Sequence edits to a minibinder against Balamuthia mandrillaris ribosomal protein S8

The starting design is a 64-residue minibinder with two helices joined by a loop, modelled against ribosomal protein S8 from Balamuthia mandrillaris. No binding has been measured: every structure is predicted, and every outcome is inferred from those predictions.

Target sequence: MHDLLSVAISRITVAVLSKKPYTILPYSGLILSCMQKLLDLGYITTFKVLSQSEILVSLRFIDNKPTIRRILRISKPGKRIFRKPKNMKKIFGNNIQGFWLLSTSRGILTDQECFFYNVGGELLFTIF

Starting design: DEDEEEREELRDMYEHYLFAGNTLRNIIEDDDDGDLDDDERDDLRQYARKFFREARKIRRKLRQ

Predicted starting complex, target first:
């Protein structure tokens, strides 16, 4: 079984390194939620569901440089890395360059938000 | 100065790869409850090694 989030991240990575203004991702509820979060954080300009199988993502550029520098996937299909809210600050530390994103009962959150709301979740990827 | 902007970007990338690798190392070391099995720990170690390798590549570029 393909990990659709990993496919989406790979396509974003290729588009960023090629300086393409957009990419098309596979559709899933998780990917959609992640794209909404990246929009809220300012990493992408917009996204649009094209069909039941495709999401169009417009990548953000400032001074001809992509806002997403790297996006790095951690999990494998069938293996989830779940972190409890305990020790979040110790584990993640002070992140001045980017974010870890987690899937939680409250939606897709950053490491700082998980710490603030005292919730745990599945570690998905880091982005900067 | 464009050269200094490029070097600052490389320093930012270097620091993030170190941050990401250290986060994974901290997850492994802080697993007092035994939530990770051996395969999960090995996977996290492999990702951390990859991130630290990328950091070393960038550090070498910065020394040129």

The binder's first helix lies across the target's Phe128, Trp100, Phe92 and Ile91, contacting them through Met13, His16, Phe19, Thr23, Leu24 and Ile27. Its second helix sets Leu44, Tyr47 and Phe51 against the target's Ile81, Ile74 and Leu72. Around these contacts, acidic binder residues form salt bridges with target lysines and an arginine.

Each variant is made from, and compared with, the best design so far, called the parent sequence. All edits are to the binder.

Variant 1. His16 to Thr and Thr23 to Leu, both in the first helix, make computed binding go down sharply. The variant has no reliable placement on the target. In the parent sequence, His16 hydrogen-bonds to target Thr126 and rests against Gly98 and Phe128, while Thr23 hydrogen-bonds to target Trp100. Leucine cannot make that bond, but either edit could be responsible.

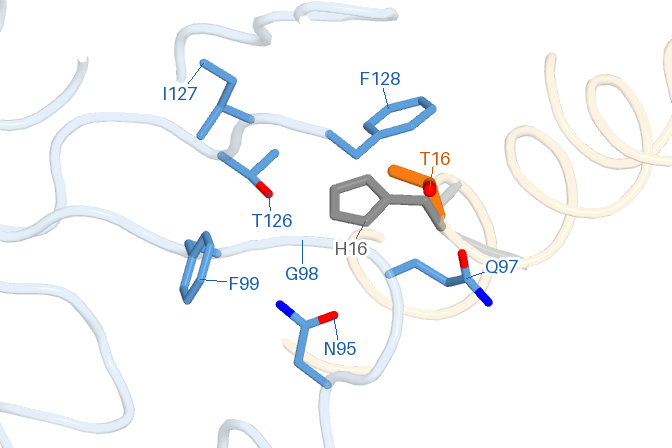
His16 to Thr, with the variant laid onto the earlier design's pose near target Gly98, Thr126 and Phe128; the old side chain is gray, the new one orange and target residues blue. Only one of the repeated predictions is pictured each time, with dashes for its possible hydrogen bonds; some don't hold up in repeat predictions, and the text doesn't count them.

Variant 2. Phe19 to Trp, in the first helix, is predicted to boost binding. Phenylalanine lies against target Asn95 and Trp100. Tryptophan keeps these contacts, extends to Gly98 and Phe99, and hydrogen-bonds to the backbone of Phe92. Its broader ring and indole NH probably account for the gain. This variant becomes the parent sequence.

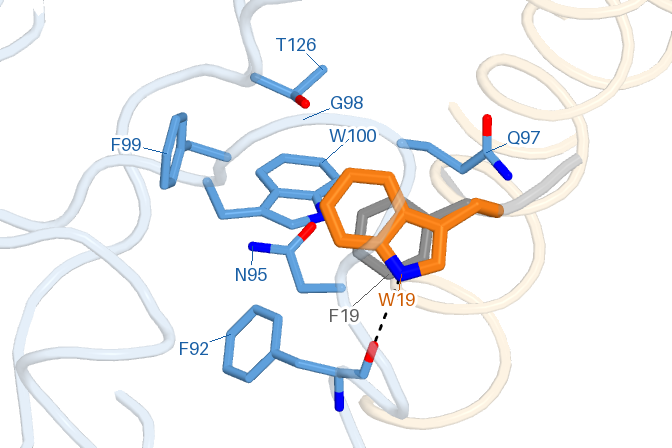
Phe19 to Trp among target Phe92, Asn95, Gly98, Phe99 and Trp100.

Variant 3. With His16 to Ser, Trp19 to Tyr and Phe51 to Gln, the modelled interaction gets much weaker. No dependable complex emerges. The edits remove the indole that bonds to target Phe92, the imidazole on target Phe128, and the second-helix ring on target Leu72 and Ile74. Their separate costs are unknown.

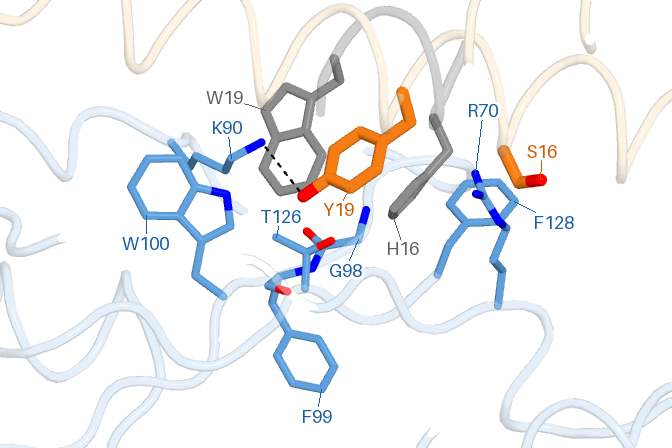
Trp19 to Tyr and His16 to Ser, with target Gly98, Trp100, Thr126 and Phe128.

Variant 4. Glu15 to Arg, His16 to Asp and Tyr47 to Asn give a design predicted to bind better. Asp16 gives up histidine's contacts with target Gln97 and Thr126, but forms a salt bridge with Arg69 and a hydrogen bond to Asn95 while staying on Phe128. Arg15 loses glutamate's bond to target Gln97 and finds no lasting partner. In the second helix, Asn47 preserves tyrosine's contacts with target Ile74 and Ser75. The new polar contacts at position 16 may explain the gain, although that edit is not isolated. All three edits pass into the parent sequence.

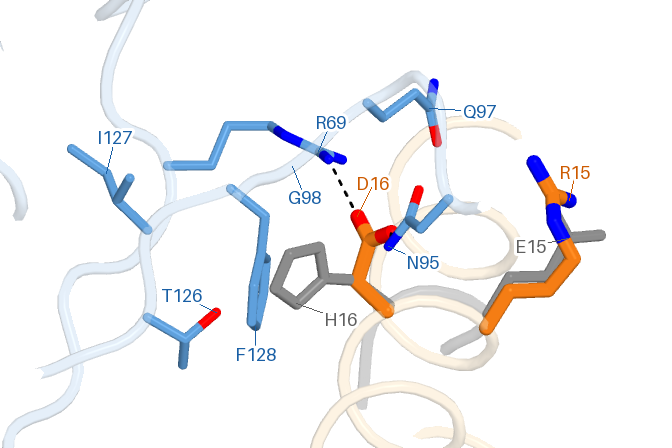
His16 to Asp and Glu15 to Arg near target Arg69, Asn95, Gln97 and Phe128.

Variant 5. Thr23 to Asp, Leu24 to Phe and Glu40 to Asp are together predicted to diminish binding greatly. The binder's position becomes uncertain. In the parent sequence, Thr23 and Leu24 both lie on target Trp100, whereas Glu40 only grazes target Lys79. A carboxylate at position 23 plausibly suits this aromatic surface poorly, though the other edits may contribute.

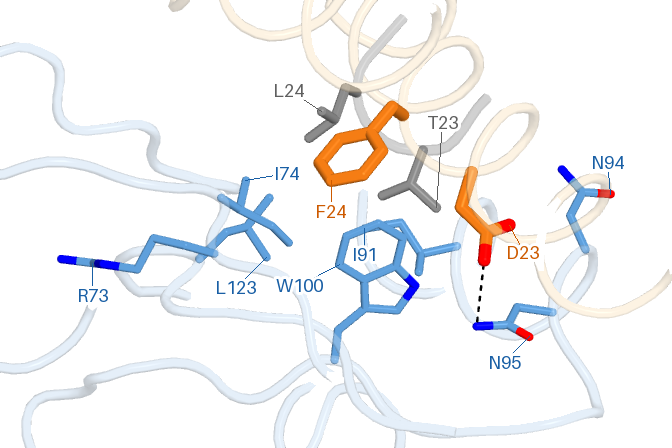
Thr23 to Asp and Leu24 to Phe near target Ile74, Ile91 and Trp100.

Variant 6. Glu9 to Arg and Phe51 to Leu leave computed binding about the same. Near the start of the first helix, Arg9 trades a salt bridge with target Lys65 for contact with Arg69, and binder Asp12 picks up a salt bridge to that arginine. Leu51 only brushes target Leu72, where phenylalanine covers Leu72, Ile74 and Trp100. A smaller hydrophobic residue thus appears tolerable in this combination. The parent sequence stays.

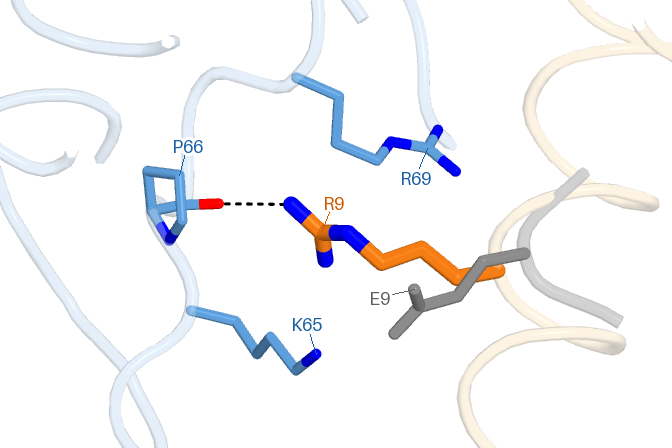
Glu9 to Arg beside target Lys65, Pro66 and Arg69.

Variant 7. The modelled interaction gets stronger with Met13 to Ile and Asp16 to Gln. Like methionine, Ile13 leans on target Arg69 and Arg70. Gln16 retains the contacts with target Asn95 and Phe128 and adds Gln97. It cannot keep aspartate's salt bridge with target Arg69, but binder Glu9 moves over from target Lys65 to supply one. This rearrangement may help, though neither edit can be credited alone. Both are carried forward in the parent sequence.

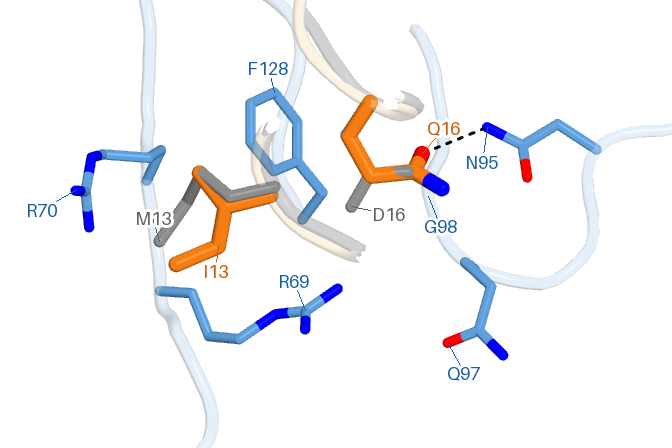
Asp16 to Gln and Met13 to Ile, with target Arg69, Arg70, Asn95, Gln97 and Phe128.

Variant 8. After Glu9 to Phe and Leu24 to Phe, computed binding is essentially unchanged. Phe9 replaces the salt bridge to target Arg69 with simple packing. Phe24 touches target Ile74 and Leu123 in addition to leucine's partner, Trp100. The edits may offset each other, or both may be neutral. Neither is kept, but the result suggests that Phe24 alone does not explain variant 5.

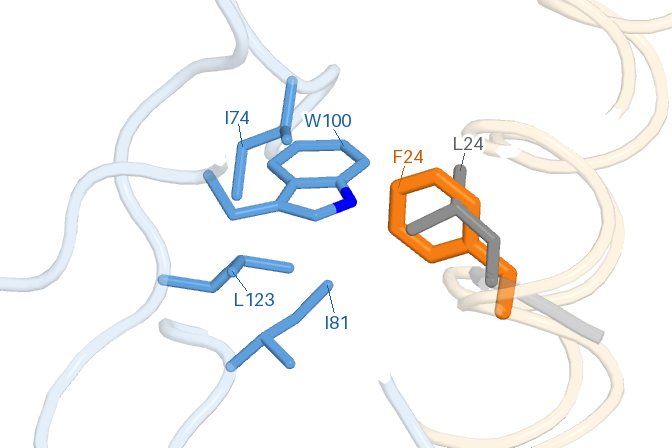
Leu24 to Phe among target Ile74, Ile81, Trp100 and Leu123.

Variant 9. Ile27 to Tyr, late in the first helix, makes computed binding go down. Isoleucine sits against target Ile91, while tyrosine also reaches Ile81, Arg83 and Leu123. The wider contact does not explain the decline, although a bulky polar ring may fit less comfortably here. Ile27 is retained.

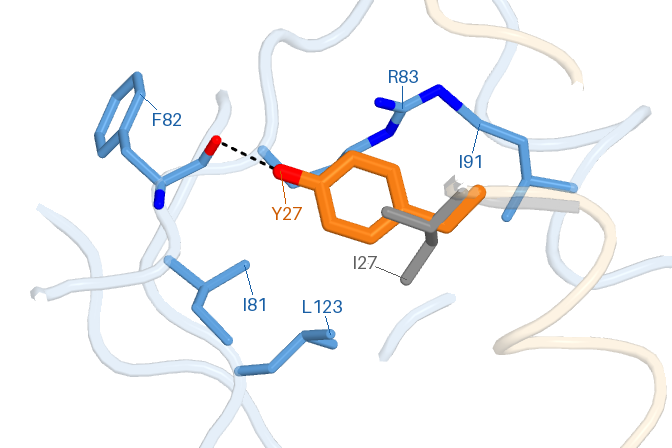
Ile27 to Tyr among target Ile81, Arg83, Ile91 and Leu123.

Variant 10. A variant carrying Tyr17 to Phe, Ala20 to Lys and Phe51 to His is predicted to bind much worse. Phe17 keeps tyrosine's packing but loses its hydrogen bond to target Arg70. Ala20 only skims target Trp100 and Thr126, whereas lysine pushes in among these residues, Ile96 and Phe128. Binder Gln16 and Trp19 lose their bonds to target Asn95 and Phe92, which suggests crowding. His51 also puts a polar ring on target Leu72 and Trp100, so the loss has several possible sources.

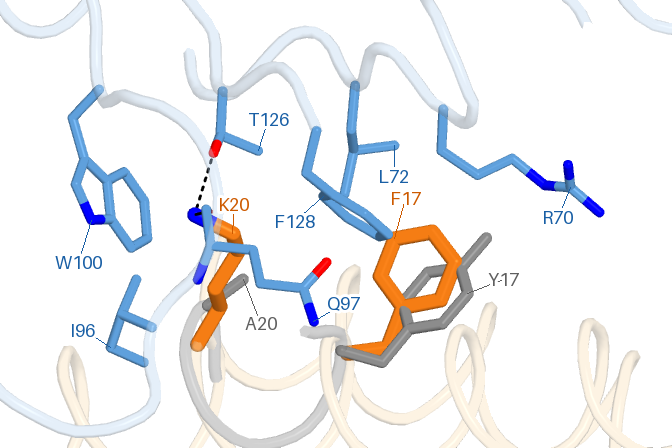
Ala20 to Lys and Tyr17 to Phe near target Arg70, Ile96, Trp100, Thr126 and Phe128.

Variant 11. Tyr17 to Glu and Asp30 to Leu are predicted to diminish binding. Glu17 gains a salt bridge with target Arg70 but loses the ring's contact with Leu72. Toward the end of the first helix, Leu30 touches target Lys90 and Ile91, without aspartate's salt bridge to Lys90 or hydrogen bond to Asn87. Either exchange could be costly.

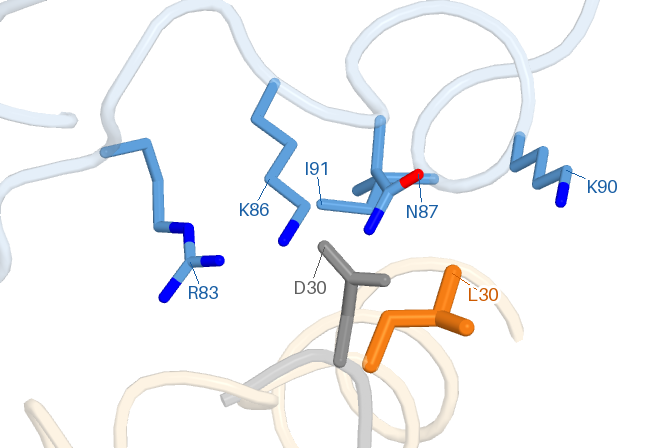
Asp30 to Leu beside target Asn87, Lys90 and Ile91.

Variant 12. With Tyr17 to Asp and Asp35 to Tyr, the modelled interaction gets weaker. Asp17 pairs with target Arg70 but reaches neither Leu72 nor Phe128. In the loop, Tyr35 packs against and hydrogen-bonds to target Lys84, which aspartate scarcely meets. Together with variant 11, this suggests that a salt bridge at position 17 does not replace aromatic packing, though both variants carry another edit.

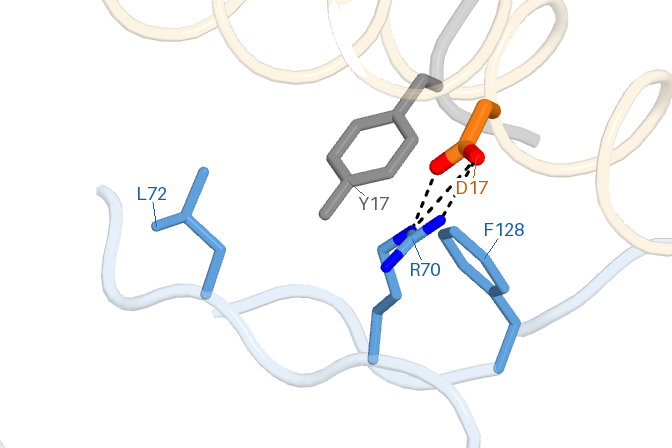
Tyr17 to Asp facing target Arg70, Leu72 and Phe128.

Variant 13. Computed binding goes down for Gln16 to Met, Asn26 to Ile and Asn47 to Glu. Met16 adds contact with target Ile96 but loses the hydrogen bond to Asn95. Ile26 still touches target Ile91 but no longer bonds to its backbone. Glu47 leaves target Ile74 and only grazes Arg73. The lost amide hydrogen bonds are a plausible cause, with no single edit singled out.

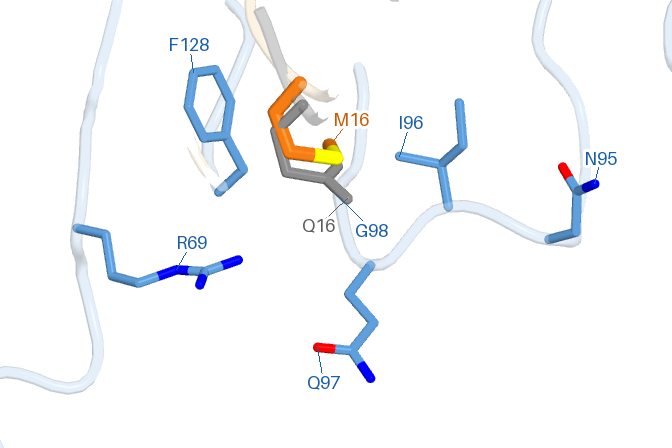
Gln16 to Met near target Asn95, Ile96, Gln97 and Phe128.

Variant 14. Phe51 to Glu, on its own, is predicted to diminish binding severely. Glutamate abandons target Leu72 and Trp100 for a salt bridge with Arg70, and binder Tyr17 loses its hydrogen bond to that arginine. Position 51 appears to need a nonpolar side chain, consistent with the tolerance of leucine and the losses in variants containing glutamine or histidine.

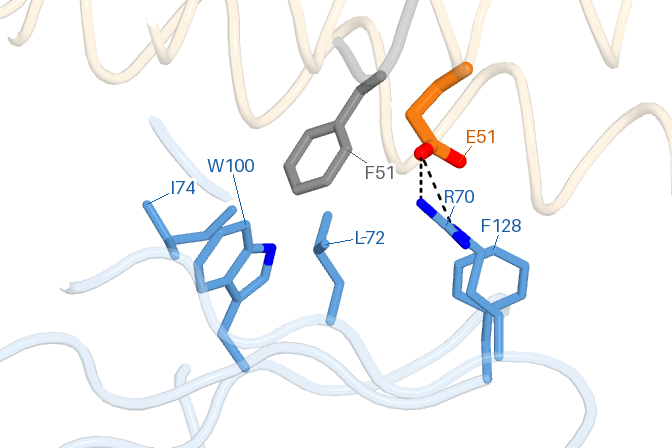
Phe51 to Glu near target Arg70, Leu72 and Trp100.

Variant 15. Thr23 to Gln and Leu24 to Met make the modelled interaction far weaker. The prediction yields no trustworthy binding arrangement. Both edits put longer, flexible side chains where the parent sequence meets target Trp100. As in variants 1 and 5, replacing Thr23 accompanies loss of the pose, suggesting that its compact shape and hydroxyl matter, although it is never edited alone.

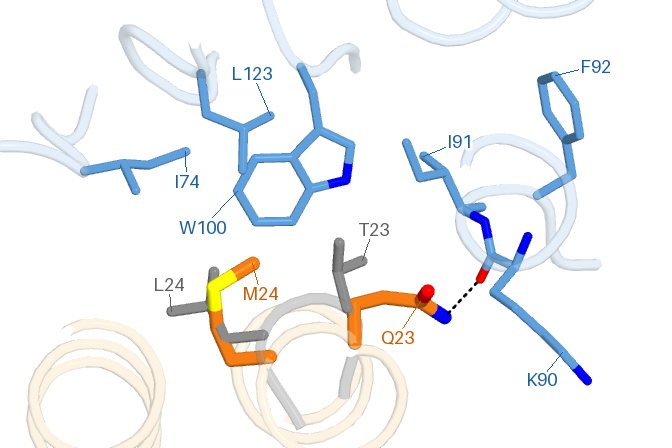
Thr23 to Gln and Leu24 to Met near target Ile91, Phe92 and Trp100.

Variant 16. Ile13 to Val has no clear effect on computed binding. The shorter side chain keeps contact with target Arg70 and loses Arg69, so that extra reach seems dispensable. The parent sequence keeps isoleucine.

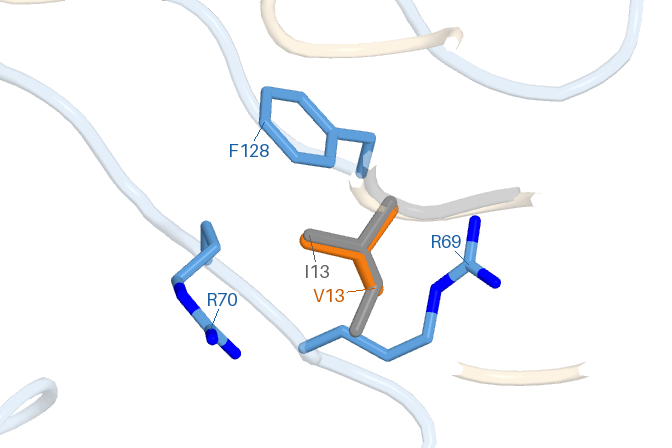
Ile13 to Val beside target Arg69, Arg70 and Phe128.

Variant 17. Gln16 to Asn and Asp30 to Glu give a design predicted to bind about as well as the parent sequence. Asn16 loses contact with target Gln97 but keeps Phe128 and the bond to Asn95. Glu30 maintains the polar contacts with target Asn87 and Lys90. The functional groups seem to matter more than side-chain length here. Neither edit is adopted.

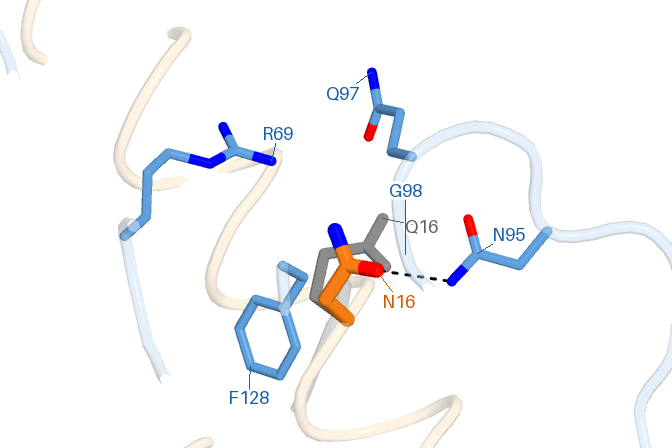
Gln16 to Asn near target Asn95, Gln97 and Phe128.

Variant 18. With Leu24 to Phe and Phe51 to His, computed binding goes down steeply. Phe24 contacts target Ile74 instead of Trp100. His51 also leaves Trp100, making only slight contact with target Arg70 and Leu72, and binder Tyr17 loses its bond to Arg70 and its packing on Leu72. Since Phe24 is tolerated in variant 8, histidine is the likelier cause, although the edits may act jointly.

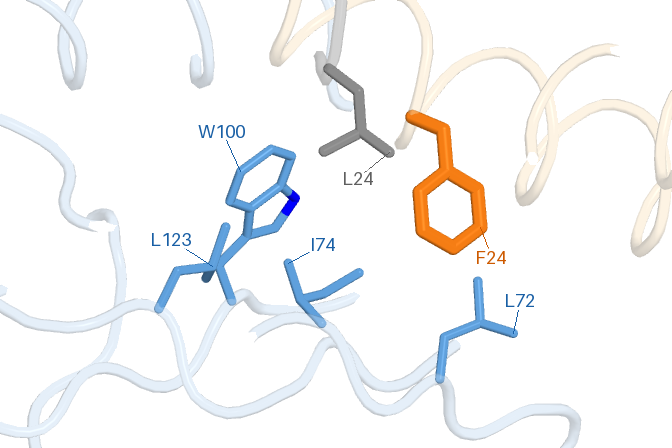
Leu24 to Phe among target Leu72, Ile74, Trp100 and Leu123.

The best design overall is variant 7, which is predicted to bind far better than the starting design and has a confidently modelled interface. It differs from the start by Met13 to Ile, Glu15 to Arg, His16 to Gln, Phe19 to Trp and Tyr47 to Asn.

Final design: DEDEEEREELRDIYRQYLWAGNTLRNIIEDDDDGDLDDDERDDLRQNARKFFREARKIRRKLRQ

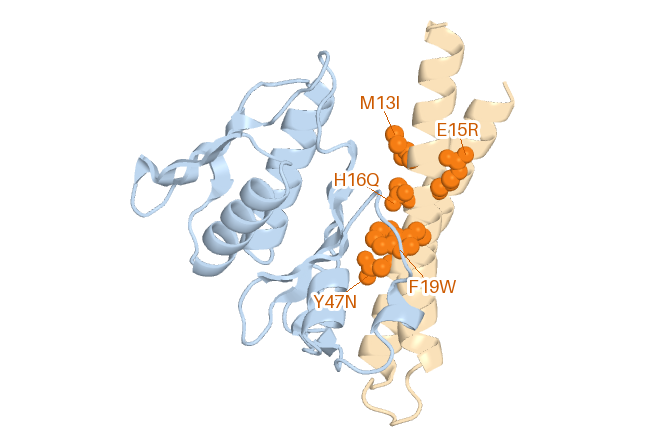
The final complex, with the target in pale blue, the binder in pale orange and side chains that differ from the start as orange spheres.

Against this target, the predictions favor a binder that covers Trp100 and the neighboring hydrophobic surface. The clearest preferences, each from a single edit, are tryptophan over phenylalanine at binder position 19, where it bonds to the target's Phe92 backbone; isoleucine over tyrosine at 27, against target Ile91; and phenylalanine over glutamate at 51, against target Leu72 and Trp100.

Combined edits further suggest keeping threonine at binder position 23, a hydrophobic residue at 24, a small one at 20, and tyrosine at 17 to span target Arg70, Leu72 and Phe128. Position 16 appears to suit an amide that bonds to target Asn95, and position 30 an acid facing target Asn87 and Lys90. Positions 9 and 13 look more permissive. The predictions argue against polar residues at 51, against trading nonpolar packing for a salt bridge to target Arg70, and against enlarging a side chain merely to touch more of the target.